# Substitutions in a nanobody against a bacterial BON domain-containing protein

The target is a BON domain-containing protein from Bacteria, possibly one domain of the full sequence.

Target sequence: MAVDDKLINVRVDQIFVRRGVDTTKLNYSTAKGSVTITGFLKGRSKTAEPKSNTDMKQIDYMIRKIPNVKGVVWNLQNWRKDGATWKKIMSAKEQFGEGG

Starting nanobody, numbered sequentially along the chain: QVQLVESGGGLVQAGGSLRLSCAASGFTFPVWRMEWYRQAPGKEREGLATIFTDGHGTRYADSVKGRFTISRDNAKNTVYLQMNSLKPEDTAVYYCNVVFIGDDGRLERYWGQGTQVTVSA

Here is the predicted structure of the unmutated complex.
Amino acid sequence: MAVDDKLINVRVDQIFVRRGVDTTKLNYSTAKGSVTITGFLKGRSKTAEPKSNTDMKQIDYMIRKIPNVKGVVWNLQNWRKDGATWKKIMSAKEQFGEGG
Amino acid sequence: QVQLVESGGGLVQAGGSLRLSCAASGFTFPVWRMEWYRQAPGKEREGLATIFTDGHGTRYADSVKGRFTISRDNAKNTVYLQMNSLKPEDTAVYYCNVVFIGDDGRLERYWGQGTQVTVSA
Repeated sequence: MAVDDKLINVRVDQIFVRRGVDTTKLNYSTAKGSVTITGFLKGRSKTAEPKSNTDMKQIDYMIRKIPNVKGVVWNLQNWRKDGATWKKIMSAKEQFGEGG
Repeated sequence: QVQLVESGGGLVQAGGSLRLSCAASGFTFPVWRMEWYRQAPGKEREGLATIFTDGHGTRYADSVKGRFTISRDNAKNTVYLQMNSLKPEDTAVYYCNVVFIGDDGRLERYWGQGTQVTVSA
């Protein structure tokens, strides 16, 4: 458990907060430079929510640029990285409640 | 035992101002940041403002930018939310929370019980 992992954690937190992400819906931790991010990636408000492939690529890039980050593992319930492209995963609510 | 106590809520007419306070006590870890959230009836909880304790500044939701100001008093471990130009849409329960850096470097969050703000037309 290196001092670098603690610094990575606070930098990841800053990135999410600065981007307007609702961090109450995420968990993130770092072990030996590997950042793991789980939960739902949602905005602090509707207007702040990451919505596009570009938004997700920017966040991923910013995290990977943090000094001593060796890798980033995303395990989100509402987004998936499919090769080089991020796709939003349709929730049960979106699938049945907001058709259209 | 970490305790967060919000105060300063109440009933105010549109265009008015309120100042919310949140006093934090009972913690053993360094405070990393303090935040305000709100939840209106039938709506999802909304993050409004964040202040970092290490000098990295503040962050605001677009819906309150220019109207609300977050500040803190480190000596009292208290965070404030100055709310100006209030609108009926600001009616909600307002919550503070505090994020700590734990022994293992993980970030840990604690919530207050909330304070009601009601803005009449």

Nothing here was measured in a lab: the structures are computed, and each effect was called from how a structure prediction model rated the interface.

## 1. Glycine 47 to arginine

Gly47 is a framework residue. In the baseline, here the starting design, its backbone hydrogen-bonded with the backbone of the target's Arg44. In the glycine 47 to arginine variant, the bond with the target was predicted to be much weaker than in the baseline, which stayed as it was. The model found no reliable placement for the new side chain. A likely reason is that it brought a second positive charge towards the target's Arg44.

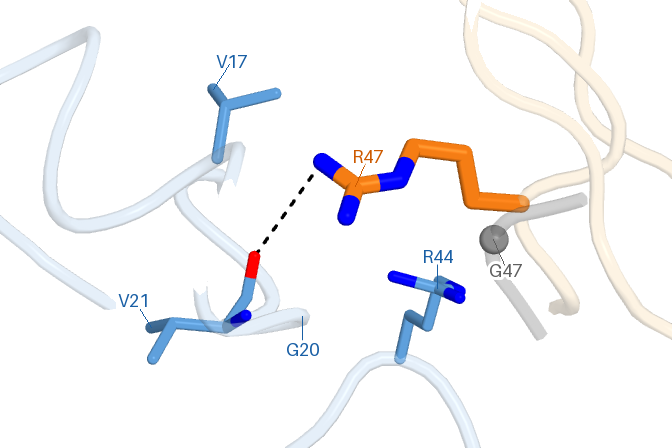
Close-up of glycine 47 to arginine, with the old side chain in gray, the new one in orange and the target's Val17, Gly20, Val21 and Arg44 in blue. Dashes in these pictures mark polar contacts in a single prediction; a bond that most other predictions lack is treated as absent in the text.

## 2. Glutamate 46 to arginine with phenylalanine 52 to serine

Framework Glu46 rested against the target's Ser45, and Phe52, in CDR2, lay against its Gln14 and Val17. The two substitutions, applied together, were predicted to yield a much looser binder of the target, and the baseline was kept. Neither new residue was placed reliably. Serine offers far less hydrophobic surface than phenylalanine, which may have contributed, but the pair can't be untangled here.

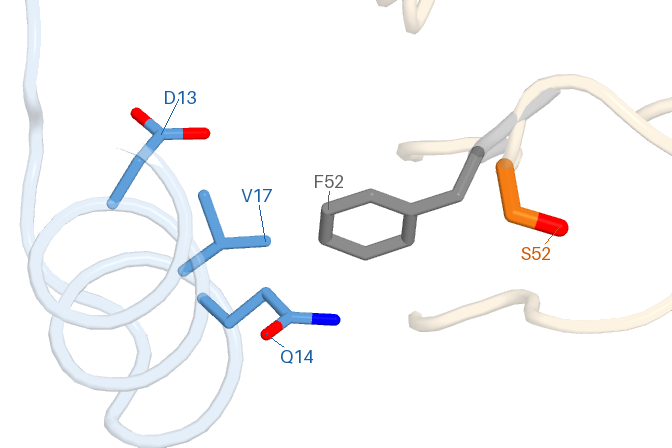
Close-up of phenylalanine 52 to serine, laid onto the earlier design's pose, with the target's Asp13, Gln14 and Val17.

## 3. Phenylalanine 52 to asparagine

This variant changed Phe52 alone, the CDR2 residue resting on the target's Gln14 and Val17. Carrying asparagine there, the binder was probably a much weaker one than the baseline, by the model's estimate, so the baseline did not change. The asparagine had no dependable position. The likely problem is that a small polar side chain can't replace an aromatic ring beside Val17.

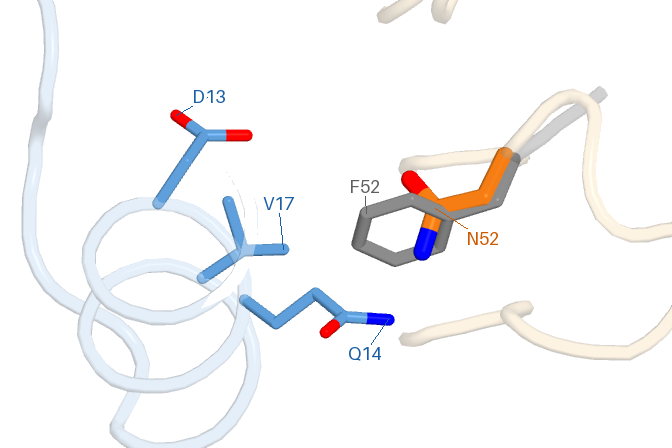
Close-up of phenylalanine 52 to asparagine, laid onto the earlier design's pose, with the target's Asp13, Gln14 and Val17.

## 4. Leucine 107 to tyrosine

Leu107, in CDR3, sat against the target's Asp13. Scoring leucine 107 to tyrosine suggested poorer binding to the target, and the baseline stood. Tyr107 kept the Asp13 contact and added one with the target's Tyr28, while the binder's Asp103 gained a salt bridge with the target's Lys6. On paper that is a richer interface, so the contacts don't explain the predicted loss.

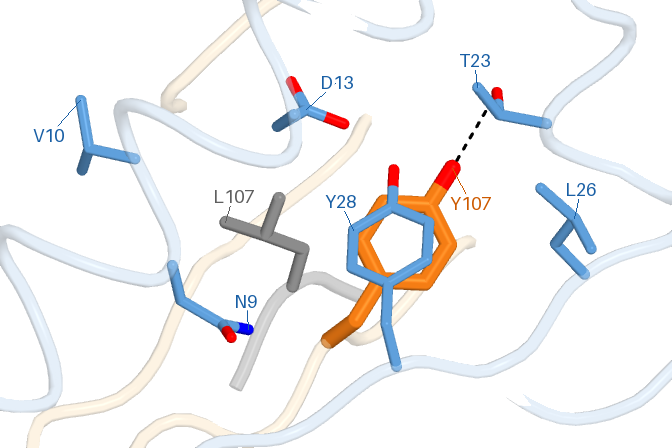
Close-up of leucine 107 to tyrosine, with the target's Asn9, Val10, Asp13, Thr23, Leu26 and Tyr28.

## 5. Threonine 53 to serine with glycine 105 to aspartate

Thr53, in CDR2, had no steady contact with the target. Gly105, in CDR3, made a backbone hydrogen bond to the target's Asn9. With both substitutions, predicted binding came out weaker than for the baseline, which was retained. Ser53 still touched nothing steadily. Asp105 kept the backbone bond and lay against the target's Lys6, and the binder's Arg106 now met Ser29. However, Asp105 also came close to the target's Asp5, and repulsion between the two negative charges may have outweighed the gains.

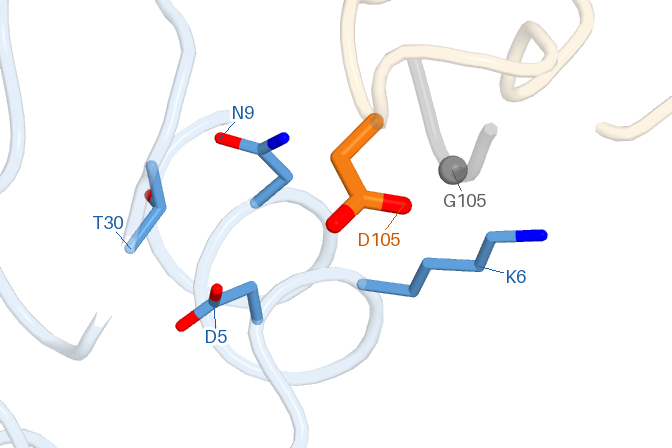
Close-up of glycine 105 to aspartate, with the target's Asp5, Lys6, Asn9 and Thr30.

## 6. Glycine 47 to phenylalanine with glycine 105 to asparagine

This variant returned to both glycines: framework Gly47, bonded backbone to backbone with the target's Arg44, and CDR3 Gly105, whose backbone bonded to Asn9. With the two substitutions, predicted binding improved, and this variant became the new baseline. Phe47 gave up the backbone bond but rested on Arg44. Asn105 kept its backbone bond, lay against Lys6, and used its side chain to hydrogen-bond the backbone of the target's Ala2. An uncharged polar side chain plausibly suits that spot, though the pair leaves the credit unassigned.

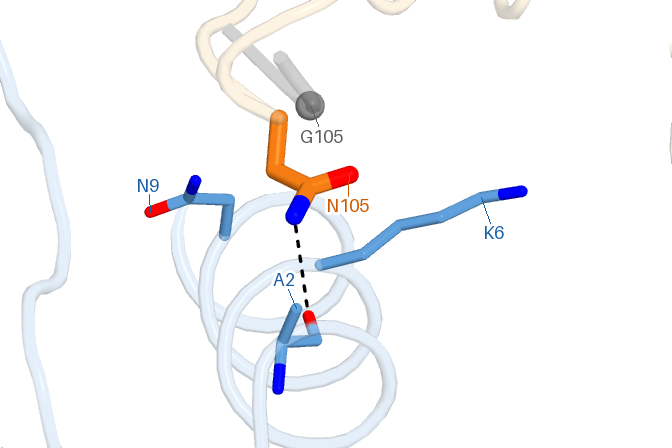
Close-up of glycine 105 to asparagine, with the target's Ala2, Lys6 and Asn9.

## 7. Leucine 107 to isoleucine

Leu107 still sat against the target's Asp13. In the leucine 107 to isoleucine variant, the bond with the target was predicted to be weaker than in the baseline, which remained in place. Ile107 touched both Asp13 and Tyr28, but the binder's Arg33 no longer packed against Asp13, and Asn105 lost its bond to the backbone of Ala2. Isoleucine is as hydrophobic as leucine but branched differently, so shape probably matters here.

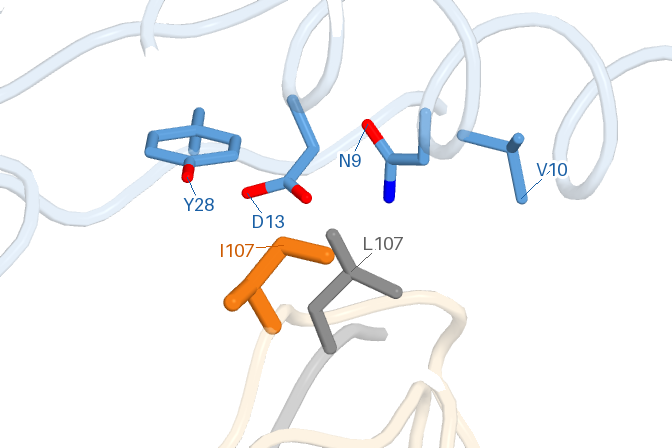
Close-up of leucine 107 to isoleucine, with the target's Asn9, Val10, Asp13 and Tyr28.

## 8. Phenylalanine 52 to leucine

Phe52 was still lying against the target's Gln14 and Val17. Phenylalanine 52 to leucine, applied to this binder, was predicted to yield a much looser binder of the target, and the baseline held. Leu52 only grazed Gln14 and lost Val17, and Arg33 of the binder lost its packing on Asp13. Leucine is hydrophobic too, so the smaller, non-aromatic side chain probably fell short on reach.

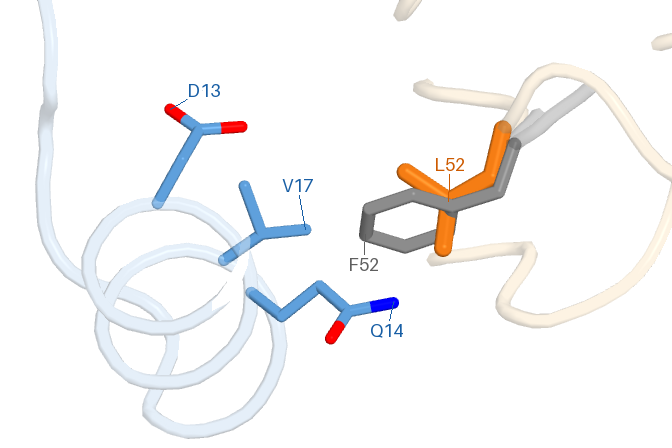
Close-up of phenylalanine 52 to leucine, with the target's Asp13, Gln14 and Val17.

## 9. Phenylalanine 47 to isoleucine with leucine 107 to methionine

Phe47 rested on the target's Arg44, and Leu107 on its Asp13. Carrying both substitutions, the binder was probably much weaker than the baseline, according to the prediction, and the baseline was unchanged. Ile47 still met Arg44, and Met107 touched Asn9, Asp13 and Tyr28, but Asn105 lost its bond to the backbone of Ala2. That loss may have mattered; the share of each substitution is unknown.

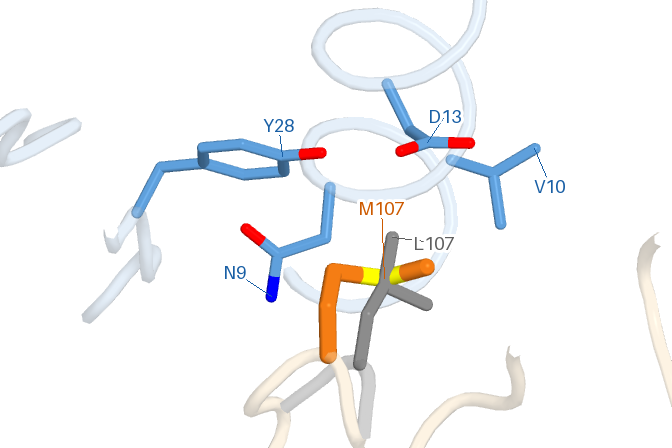
Close-up of leucine 107 to methionine, with the target's Asn9, Val10, Asp13 and Tyr28.

## 10. Aspartate 54 to tyrosine

Asp54, in CDR2, made only marginal contact with the target's Gln14. Scoring aspartate 54 to tyrosine suggested much poorer binding to the target, so the baseline carried on. The model gave no trustworthy position for Tyr54. The contacts therefore don't explain the loss, although tyrosine is much bulkier and lacks the negative charge.

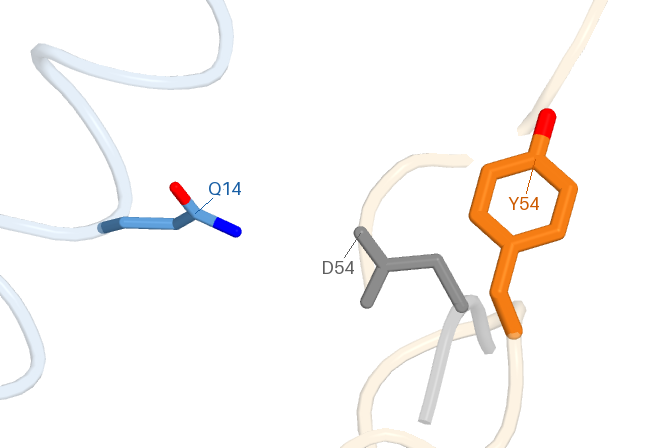
Close-up of aspartate 54 to tyrosine, laid onto the earlier design's pose, with the target's Gln14.

## 11. Threonine 50 to tryptophan

Thr50, in CDR2, was only lightly in touch with the target's Val17 and Arg44. With threonine 50 to tryptophan, predicted binding came out much weaker than for the baseline, which was kept. Trp50 lay on Val17 and Arg18. The binder's His56 (through its backbone) and Arg59 (through its side chain) gained hydrogen bonds to Arg18, and Leu107 reached Tyr28, but Arg33 lost its packing on Asp13. The large ring system probably disturbed a position that suited a small residue.

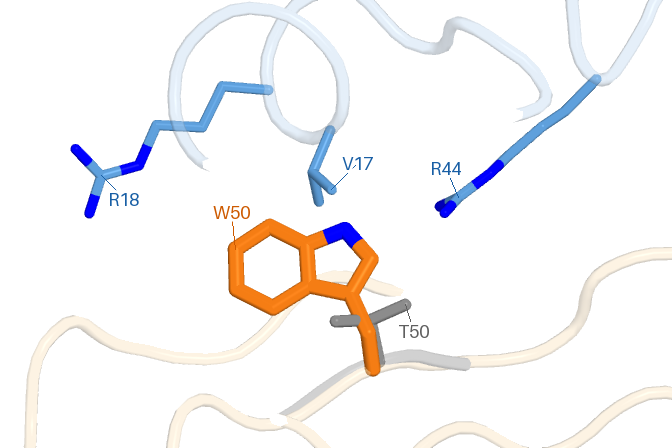
Close-up of threonine 50 to tryptophan, with the target's Val17, Arg18 and Arg44.

## 12. Leucine 107 to tyrosine, on the newer baseline

The substitution from variant 4 was repeated beside Phe47 and Asn105, with Leu107 again resting on the target's Asp13. With leucine 107 to tyrosine, predicted binding weakened, and the baseline stayed put. This time Tyr107 met Tyr28 but not Asp13, and Asn105 lost its bond to the backbone of Ala2. The larger aromatic side chain probably fits less well than leucine.

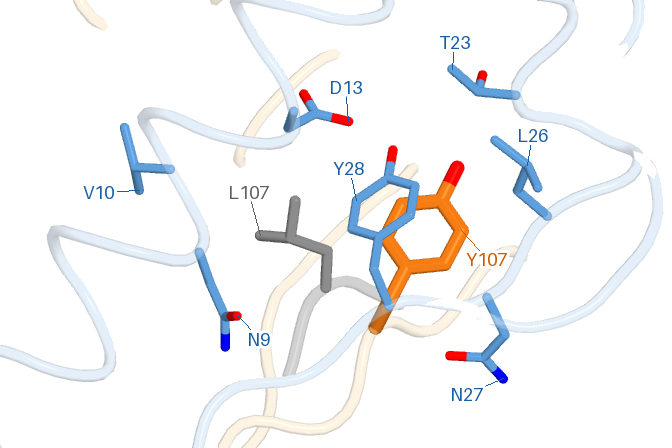
Close-up of leucine 107 to tyrosine, with the target's Asn9, Val10, Asp13, Thr23, Leu26, Asn27 and Tyr28.

## 13. Phenylalanine 47 to glutamine with arginine 109 to phenylalanine

Phe47 rested on the target's Arg44. Arg109, in CDR3, hydrogen-bonded to Thr23 and lay against Thr24. In the variant with both substitutions, the bond with the target was predicted to be much weaker than in the baseline, which was not replaced. Neither new side chain was positioned with confidence. Phenylalanine can't replace arginine's side-chain hydrogen bonding, a possible factor, but the two changes remain confounded.

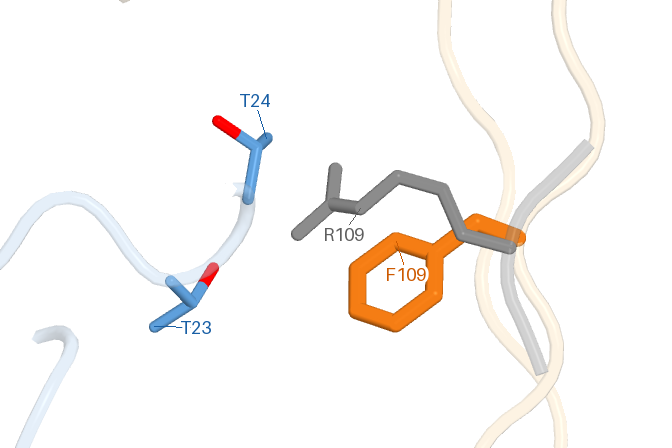
Close-up of arginine 109 to phenylalanine, with the target's Thr23 and Thr24.

## 14. Arginine 106 to glutamine

Arg106, in CDR3, merely brushed the target's Asn9 and Ser29. Arginine 106 to glutamine, applied to this binder, was predicted to yield a tighter binder of the target, and it became the new baseline. Gln106 hydrogen-bonded to Asn9 and to the backbone of Thr30 and rested on Ser29, while Leu107 also came against Asn9. An uncharged side chain able to hydrogen-bond probably suits these polar neighbors.

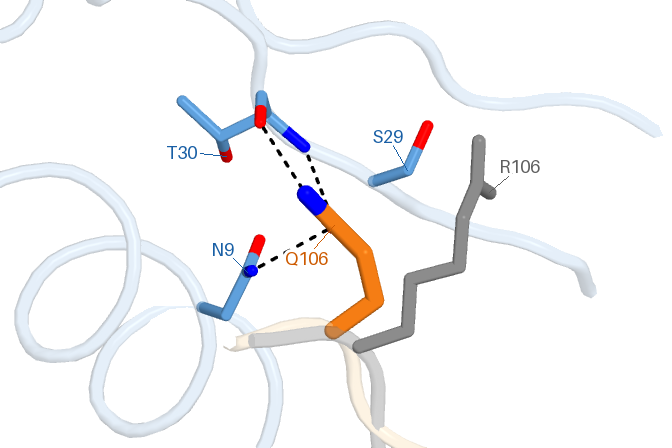
Close-up of arginine 106 to glutamine, with the target's Asn9, Ser29 and Thr30.

## 15. Phenylalanine 29 to glycine

Phe29, in CDR1, had no steady contact with the target. Carrying phenylalanine 29 to glycine, the binder was probably stronger than the baseline, the model indicated, and it took over as the baseline. Gly29 made no steady contact either, so the interface offers no explanation.

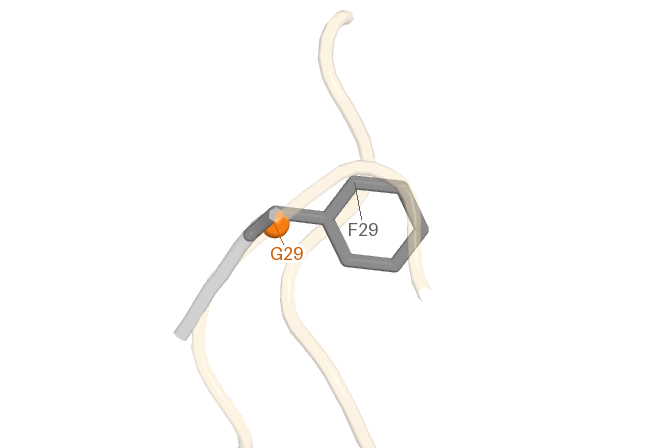
Close-up of phenylalanine 29 to glycine, where no target residue is close enough to be drawn.

## 16. Phenylalanine 47 to arginine

Phe47 lay against the target's Arg44. Scoring phenylalanine 47 to arginine suggested much poorer binding to the target, and the baseline was left alone. Arg47 ended up close to Arg44, where two positive charges probably repelled each other.

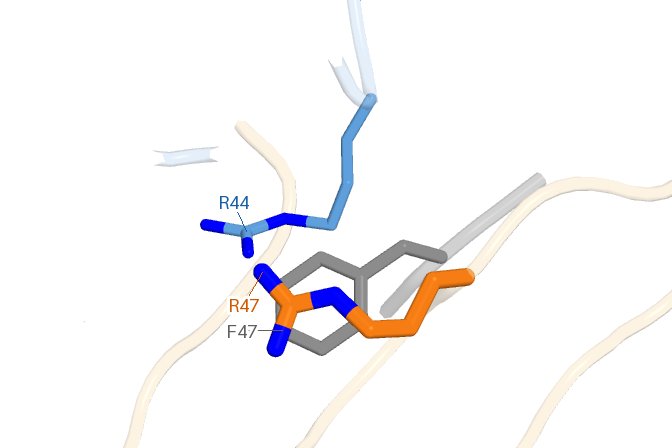
Close-up of phenylalanine 47 to arginine, with the target's Arg44.

## 17. Phenylalanine 47 to tyrosine with threonine 50 to lysine

Phe47 rested on the target's Arg44, and Thr50 made slight contact with Val17 and Arg44. With both substitutions, predicted binding came out much weaker than for the baseline, which stayed. Tyr47 still met Arg44. Lys50 packed against Val17 but sat near the like-charged Arg44, and the binder's Arg33 lost its packing on Asp13 and Val17. Charge repulsion at Lys50 is a plausible cause, though not an isolated one.

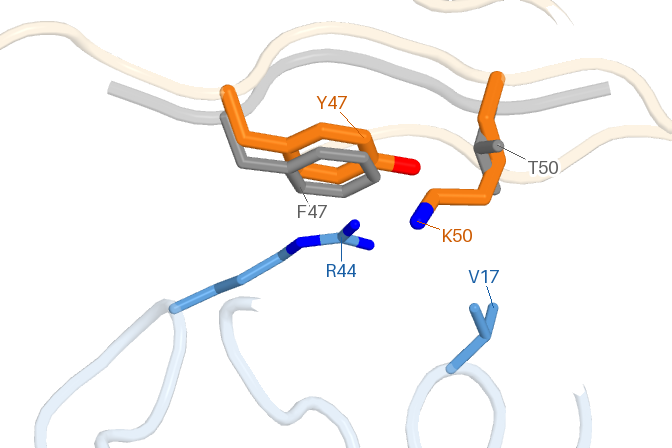
Close-up of threonine 50 to lysine and phenylalanine 47 to tyrosine, with the target's Val17 and Arg44.

## 18. Leucine 107 to serine

Leu107 now lay against the target's Asn9 and Asp13. With leucine 107 to serine, predicted binding weakened greatly, and the baseline was retained. Ser107 bonded to the backbone of Tyr28 through both its own backbone and its side chain. Elsewhere, the binder's Ile101 met Asn9 and Asn105 bonded to Thr30, backbone to backbone. Against that, Arg33 lost its packing on Asp13, His56 its bond to Gln14, and Gln106 its bond to Asn9. Serine probably has too little hydrophobic bulk for this position.

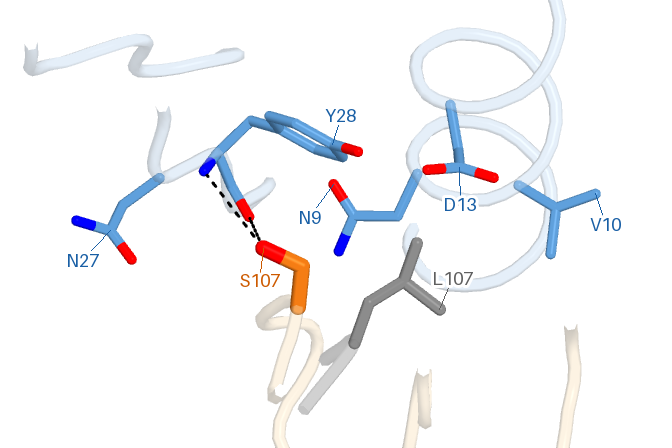
Close-up of leucine 107 to serine, with the target's Asn9, Val10, Asp13, Asn27 and Tyr28.

## 19. Arginine 109 to tyrosine

Arg109 hydrogen-bonded to the target's Thr23 and rested on Thr24. In the arginine 109 to tyrosine variant, the bond with the target was predicted to be much weaker than in the baseline, which was kept. Tyr109 preserved both contacts and also packed on Thr23; Thr50 gained a bond to Arg44, and Leu107 reached Tyr28. But Gln106 lost its bonds to Asn9 and Thr30, and Arg33 its packing on Asp13. Those losses may account for the result, since the local contacts don't.

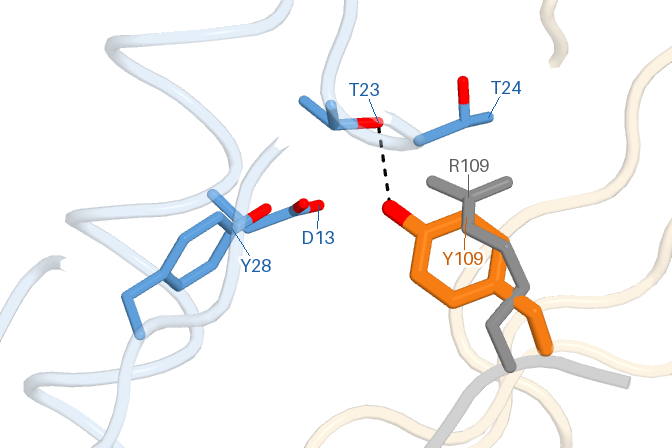
Close-up of arginine 109 to tyrosine, with the target's Asp13, Thr23, Thr24 and Tyr28.

## The overall best design

The best design was the variant from section 15, carrying Gly29, Phe47, Asn105 and Gln106. It was predicted to bind far better than the starting design.

Final sequence: QVQLVESGGGLVQAGGSLRLSCAASGFTGPVWRMEWYRQAPGKEREFLATIFTDGHGTRYADSVKGRFTISRDNAKNTVYLQMNSLKPEDTAVYYCNVVFIGDDNQLERYWGQGTQVTVSA

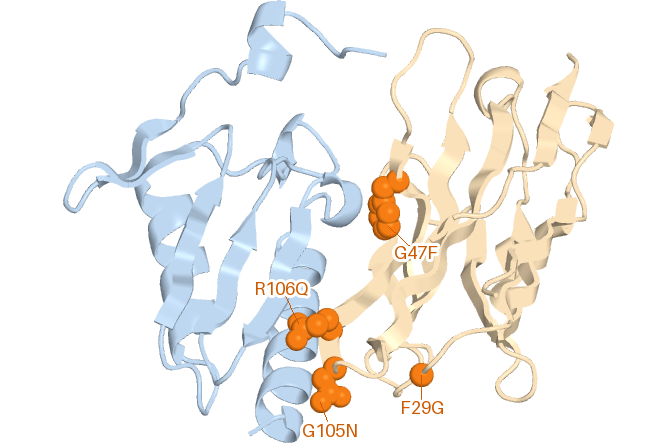
The whole final complex, with the target in pale blue, the binder in pale orange and the side chains that differ from the start as orange spheres.

## What this target wants from a binder

The predictions favor an aromatic residue at 52, against the target's Gln14 and Val17: asparagine and leucine each failed alone, and serine failed in a pair. At 107 they favor leucine over tyrosine, isoleucine and serine; methionine was only tried in a pair. Extra contacts with Tyr28 never rescued a change there.

In CDR3, glutamine at 106 is the clearest gain at the interface, matching polar groups on Asn9, Ser29 and Thr30. Asparagine at 105 looks suitable near Ala2, Lys6 and Asn9, but it arrived together with Phe47. Aspartate there, close to Asp5, is best avoided, though it too was tested in a pair. Arginine at 109 is worth keeping by Thr23 and Thr24.

Around the target's Arg44, avoid added positive charge: arginine at 47 failed from both glycine and phenylalanine, and lysine at 50 was part of a losing pair. Position 50 favors small threonine over tryptophan, and position 54 favors aspartate over tyrosine. Glycine at 29 helped without touching the target.

Trp32, Arg33 and Glu35 were never varied, but they anchor the final model. Trp32 meets Val10, Asp13 and Gln14, while Arg33 and Glu35 form salt bridges with Asp13 and Arg44. Keeping that aromatic residue and those opposite charges is a sensible default, not a tested rule.